# Fitting a minibinder to ribosomal protein S19

How does a small protein grip a surface where flat aromatic rings lie among charged side chains? Rings offer area to bury, but covering a charge strips away its water, a cost that a suitable partner can repay. That was the problem posed by this site on 30S ribosomal protein S19.

The target: MQKFNQQLEIFSFCSPQEFKSFLVSLINVYLSGYKGLEGYAYTDKGDVKRYLKWLYKKDPEAFFVASLKNKTVGFVSGCRYWHDRIYGEIGELHEIVVDKSFQGQGIGKALHETMLSFLFKYHRIIGLWVGEKNKKAIKFYQDSGFKIVGQVGKWFRMIKEK

The starting binder: MSDFFSFFFFDFLSFEEVEEALAELLKELMKENPEFKEFLEQMGIDGEEIVPNLPPLKKMLQKEFPEIMASPELQALLAKYDELFDDDDDDN

Predicted starting complex, target first:
């Protein structure tokens, strides 16, 4: 049975204080969601905290949280002001993370669609980086219309045009 | 200057001075390590853009260049940067 038929709420923060109040739960979601992919993620809570603060501060309006009955189960972060070496200023998708226990229920897809809809209001192009061994994420992005346009080290550069 | 990077020396630095020291060390590491330099340039990042983009960049560099990222001088500066970054947090 689909657990997603429970009401999923996706929202953005009204203030930096609200973001700070969610910070512990966001750290836990990040650590949970990257289980099995630690080579592409921070594993120290301090590093995760600093990274999440940077993500939010970079573009506070491009940060969305998924909640099920007031439980934080995922988030997505991006930026409207990203400088790409080839395309100039574009939208960037920085992170999509879903708590391990809630994966496989369409939450990641909902967060992804929310962010793409947001970024495409401002730009024709969205970019992201993904680890070359993260085959599940690569397929997910390809199914969404992203294309690999380059590779630097162990990281693929993927681009989607409107 | 780098010969005198004791923990007392770093205790006197402001956040901006730590950022400058990090930028200078990273530029020096790029000069000494062509593959490190090429990686950053292909990412679209010159020496002056590393520190502003450090949080997403650091996790990539830790995977790509673990030996460079483990150098004692860089680790000491990163630790001080993290400390001052955390202290720069607005509580209001």
């Amino acid at each position: 049975m689909q657990k997603f038929n429970q009401q999923l709420e996706i929202f953005s923060f009204c203030s930096p204080q609200e973001f700070k109040s969610f910070l512990v739960s966001l750290i836990n979601v990040y650590l949970s969601g990257y289980k099995g992919l630690e080579g592409y993620a921070y594993t120290d809570k301090g590093d995760v905290k600093r990274y999440l603060k940077w993500l939010y501060k970079k573009d506070p309006e491009a940060f969305f949280v998924a909640s099920l009955k007031n439980k934080t189960v995922g988030f997505v972060s991006g930026c409207r002001y990203w400088h790409d070496r080839i395309y100039g200023e574009i939208g960037e998708l920085h992170e999509i993370v879903v708590d391990k226990s809630f994966q496989g229920q369409g939450i990641g897809k909902a967060l992804h669609e929310t962010m793409l809809s947001f970024l495409f209001k401002y730009h024709r192009i969205i970019g992201l980086w993904v680890g070359e061994k993260n085959k599940k994420a690569i397929k997910f992005y390809q199914d969404s219309g992203f294309k690999i346009v380059g590779q630097v080290g162990k990281w693929f550069r993927m681009i989607k045009e409107k | 200057m780098s010969d005198f990077f004791s923990f007392f020396f770093f205790d006197f630095l402001s956040f901006e001075e730590v950022e400058e020291a990090l930028a200078e060390l990273l530029k020096e590491l790029m000069k000494e390590n062509p593959e490190f330099k090429e990686f950053l340039e292909q990412m679209g990042i010159d020496g002056e853009e590393i520190v502003p983009n450090l949080p997403p960049l650091k996790k990539m560099l830790q995977k790509e260049f673990p030996e460079i990222m483990a150098s004692p001088e860089l680790q000491a500066l990163l630790a001080k940067y993290d400390e001052l970054f955390d202290d720069d947090d607005d509580d209001n």

Every structure and outcome here was computed by a model, and none was measured at the bench. Each design edited the incumbent, the best binder up to that point.

## 1. P55M/D91E

Binder P55 lay against target Y51 and W54, its backbone hydrogen-bonded to target Y42; binder D91 had no lasting partner. The predicted effect on binding, judged against the incumbent, was a large reduction. The model could not place this variant reliably. Losing proline's compact, rigid ring seemed the likelier cause, though the edits were not separated.

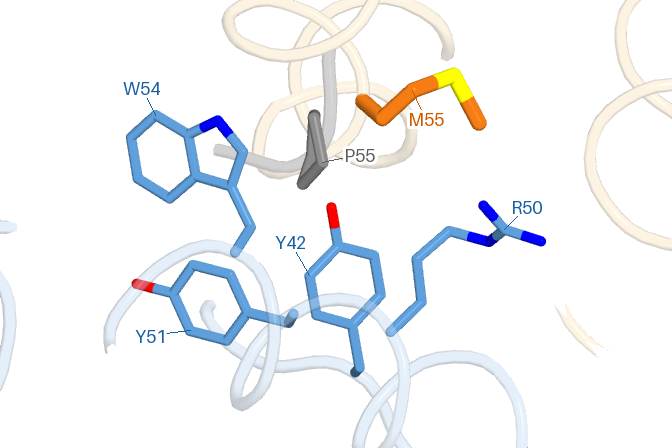
P55M beside target Y42, Y51 and W54, with the old side chain gray, the new one orange and the target blue. Throughout, dashed lines are the polar contacts of just the one model drawn; the text goes by what most predictions agree on, which may be fewer bonds.

## 2. N92Q

The binder's last residue, N92, made a backbone hydrogen bond to target Q17. Per the model, binding moved neither up nor down, and the incumbent stayed. Glutamine only grazed Q17, suggesting that the bond mattered little.

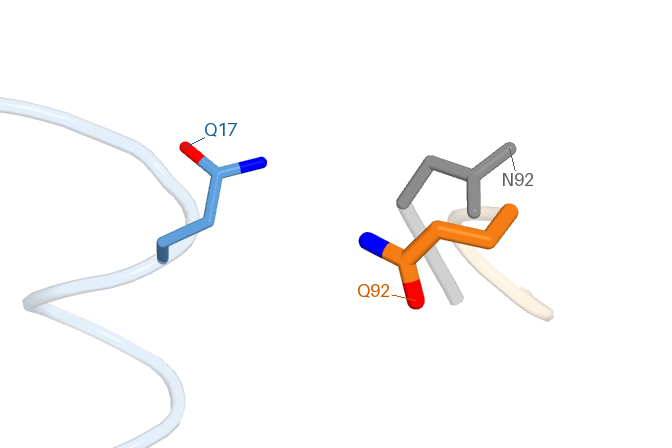
N92Q near target Q17.

## 3. D86Q

Binder D86 formed a salt bridge with target R50. The D86Q variant probably bound far worse, by the model's estimate. No dependable pose emerged. Glutamine is longer and uncharged, so a well-placed acid was likely needed opposite that arginine.

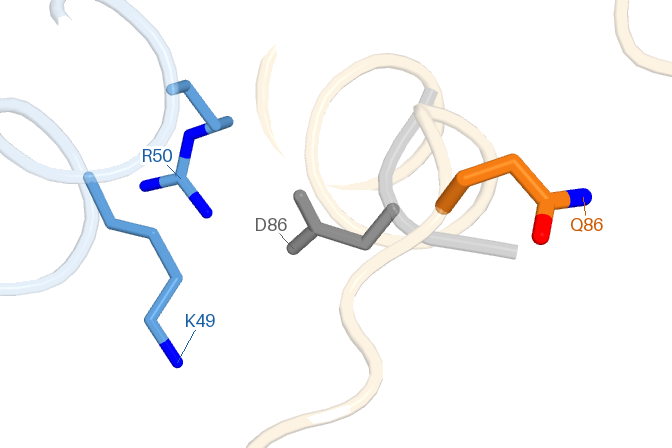
D86Q near target K49 and R50.

## 4. M43K/Q62V/D89K

Binder M43 rested on target W129 and V152, binder Q62 brushed target Y42, and binder D89 paired with target K53 and K57. The computed effect was a large reduction in binding, with the pose left uncertain. Putting charge on a hydrophobic patch and facing lysines with lysine were both plausible causes.

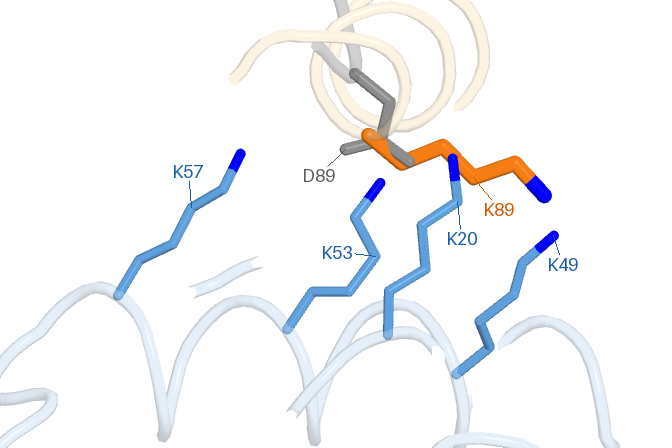
D89K near target K20, K53 and K57.

## 5. P55K/F85Y/D89L

These edits replaced binder P55, beside target Y51 and W54; binder F85, against target R50; and binder D89, partner of the target lysines. Per the model, binding moved sharply downward, leaving no trustworthy pose. Both P55 and D89 had figured in earlier losses, but no edit could be singled out.

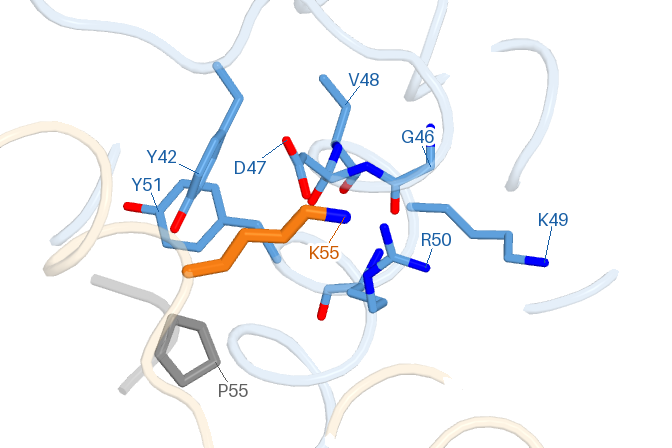
P55K, overlaid on the earlier pose, near target Y42, R50 and Y51.

## 6. P56D/F85M/D86E

Binder P56 touched target Y51 and W54, while binder F85 and D86 both met target R50. The variant was predicted to bind worse, and its placement was unresolved. Glutamate kept the charge, so the cost may have come from its extra length, the lost phenyl ring or an acid pressed against aromatics.

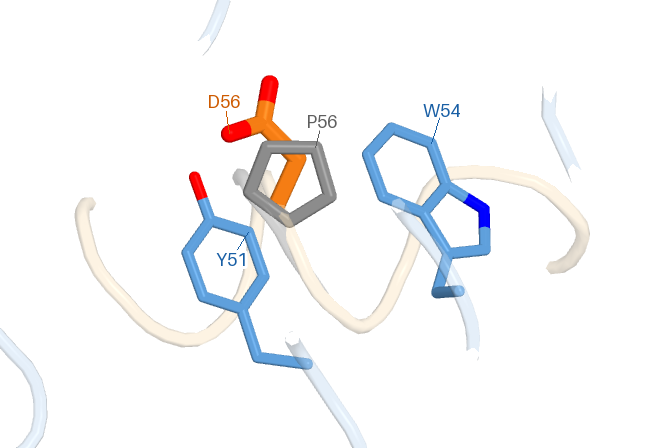
P56D near target Y51 and W54.

## 7. E41T/Q62F/D90T

Binder E41 and Q62 skimmed target R85 and Y42 respectively, and binder D90's backbone bonded to target K20. The predicted effect was an improvement, and this design became the incumbent. T41 and T90 only brushed the same partners, while F62 had no consistent one. The contacts did not explain the gain.

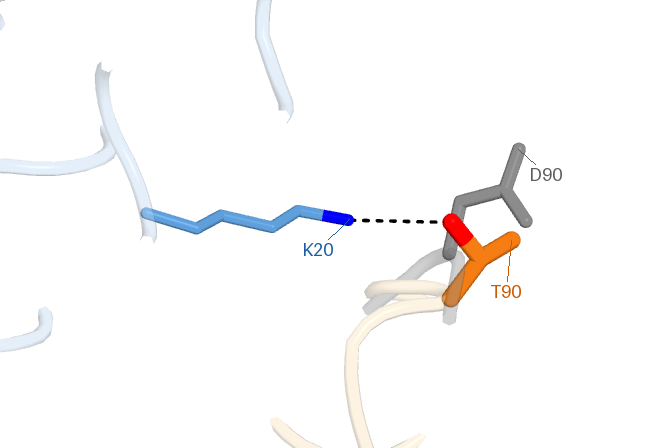
D90T near target K20.

## 8. M60I/E64K

Binder M60 lay against target W129 and W155. Binder E64 touched target G153 and K154, hydrogen-bonding to the K154 backbone and to W155. Per the model, binding moved far downward, without a credible pose. Branched isoleucine may have fitted poorly, or the new lysine may have repelled K154.

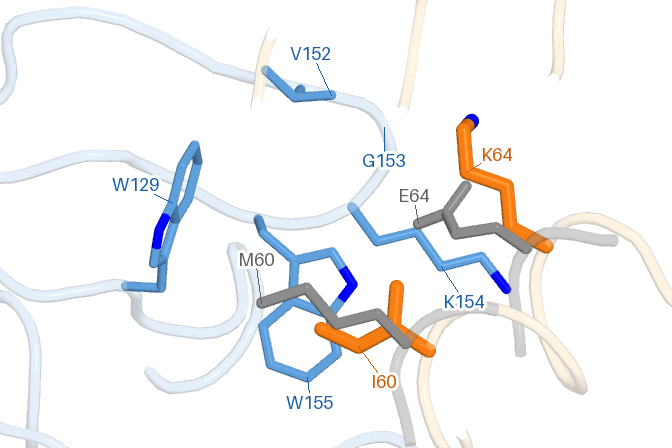
M60I/E64K, overlaid on the earlier pose, near target W129, K154 and W155.

## 9. M60L

Here binder M60, bridging target W129 and W155, changed alone. The variant probably bound worse, according to the model. Leucine kept W155 but lost W129. Hydrophobicity alone was apparently insufficient: methionine's long, unbranched chain seemed necessary to reach both rings.

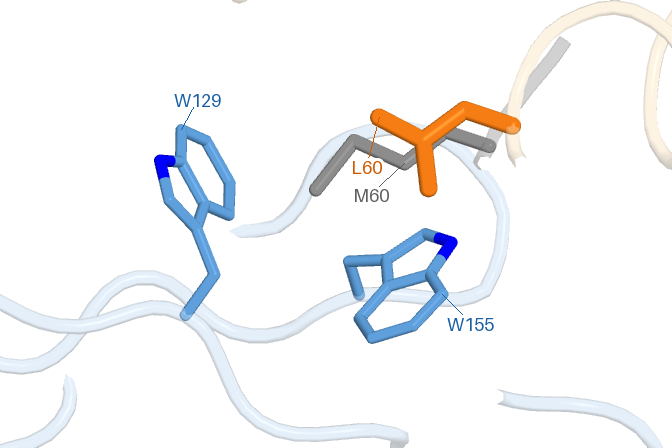
M60L near target W129 and W155.

## 10. K59M/F85Y

Binder K59 touched target A41 and Y42, hydrogen-bonded to Y51 and formed a salt bridge with E95. Binder F85 leaned on target R50 and K53. The computed effect was an improvement, and both edits were carried forward.

M59 gave up the Y51 and E95 bonds but kept its backbone bond to Y42, nestling among target Y40, A41, Y42 and W155. Y85 retained its neighbours, and binder K63 gained hydrogen bonds to target E38 and K154. An aromatic pocket plausibly suited methionine better than a buried charge, though neither edit was tested alone.

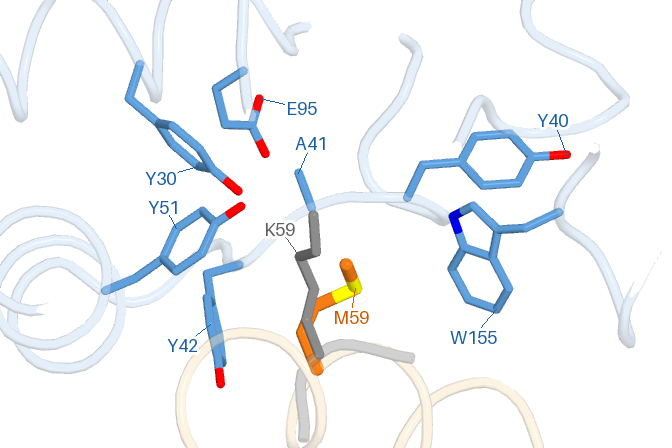
K59M among target Y40, A41, Y42, Y51, E95 and W155.

## 11. F39A

Binder F39 covered target V152 and G153. Per the model, binding moved upward, making this the incumbent.

Alanine hardly reached V152, and contacts shifted elsewhere. Binder N53 met target W54 and hydrogen-bonded to target K58, while binder M59 reached target Y51. Binder Q42 left target V152, and binder K58 lost target Y42 and D47. Removing the bulky ring perhaps let the binder settle more favorably.

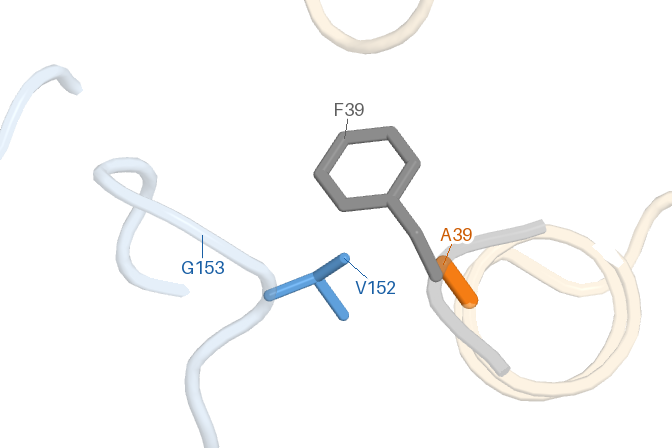
F39A near target V152 and G153.

## 12. T41W/N53F

Binder T41 grazed target R85, and binder N53 held target W54 and K58. The variant was expected to bind worse, so it was dropped. W41 leaned on R85, F53 turned to target W82, and binder M59 recovered a backbone bond to target Y42. These gains may not have repaid the loss of asparagine's contacts.

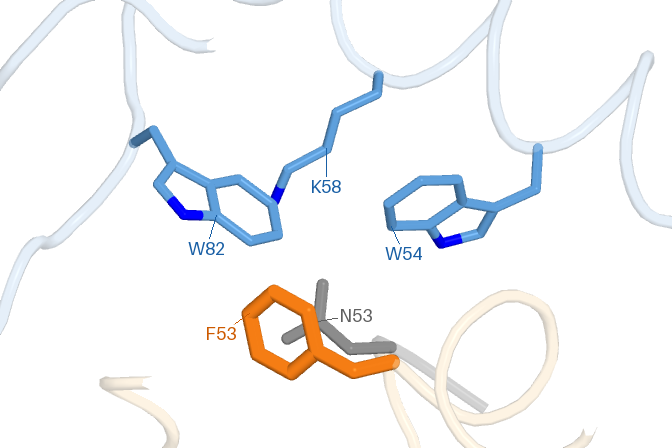
N53F near target W54, K58 and W82.

## 13. T41E/K63N

Binder T41 was barely within reach of target R85, and binder K63 now only skimmed target E38, G39 and A41. The predicted effect was neutral, leaving the incumbent in place. E41 stayed marginal, N63 found no regular partner, and binder Q42 regained target V152. Both edited positions looked peripheral.

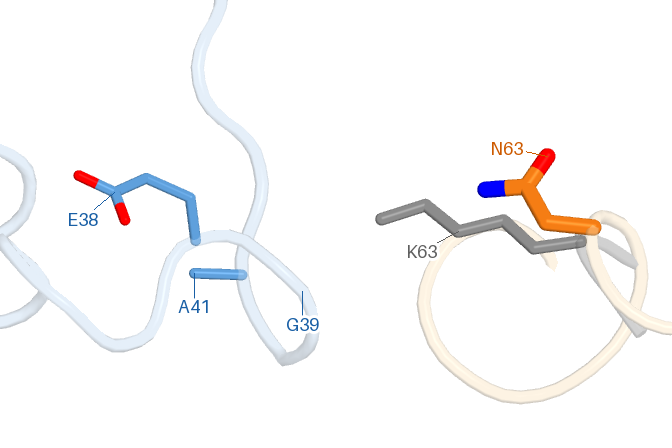
K63N near target E38, G39 and A41.

## 14. E64W

Binder E64 by now simply rested against target K154. Per the model, binding moved steeply downward, and no reliable pose remained. Together with the earlier lysine variant, this suggested that the target loop preferred an acid of modest bulk.

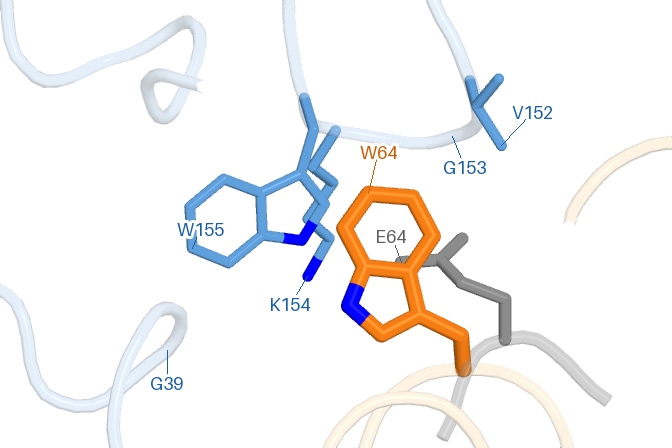
E64W near target G153, K154 and W155.

## 15. K63N/N92Q

Binder K63 lightly touched the target's E38 loop, and binder N92 grazed target K20. The variant probably bound about equally, by the model's account, and was not kept. Neither replacement held a contact, consistent with both positions contributing little.

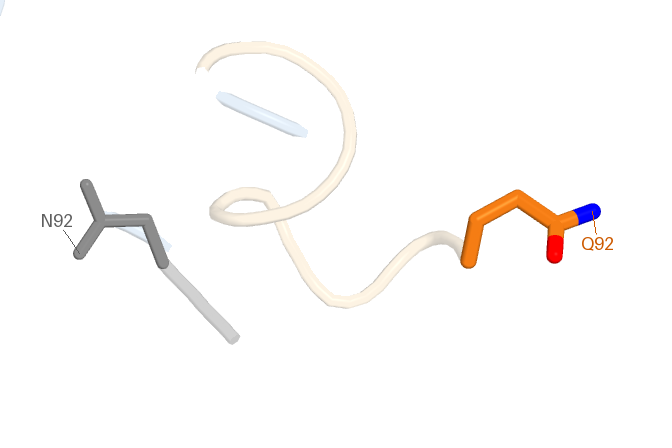
N92Q, with the old binder overlaid on the new pose and no target residue close enough to draw.

## What this target wants

Design 11 was the best overall, carrying F39A/E41T/K59M/Q62F/F85Y/D90T. Its interface was modelled confidently, and its predicted binding far exceeded the start's.

Its sequence: MSDFFSFFFFDFLSFEEVEEALAELLKELMKENPEFKEALTQMGIDGEEIVPNLPPLKMMLFKEFPEIMASPELQALLAKYDELYDDDDTDN

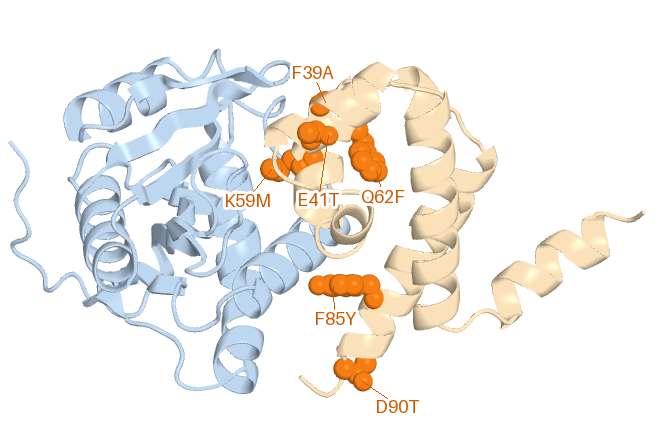
The final complex, with the target pale blue, the binder pale orange and the changed side chains as orange spheres.

The predictions favored nonpolar groups shaped to the target's rings: binder P55 and P56 against Y51 and W54, binder M59 beside Y42 and Y51, and binder M43 and M60 against W129, with M60 also reaching W155. They favored acids facing the target's bases: binder D86 at R50, D89 at K53 and E64 at K154. Binder D82 also paired with R50 but went untested. An aromatic at binder position 85 and a polar asparagine at 53 completed the fit.

Single edits argued against neutralizing binder D86, putting leucine at 60, or placing a large ring at 39 or 64. Evidence against replacing the prolines, M43, N53 or D89 came only from combined edits. Binder positions 63 and 92 appeared tolerant.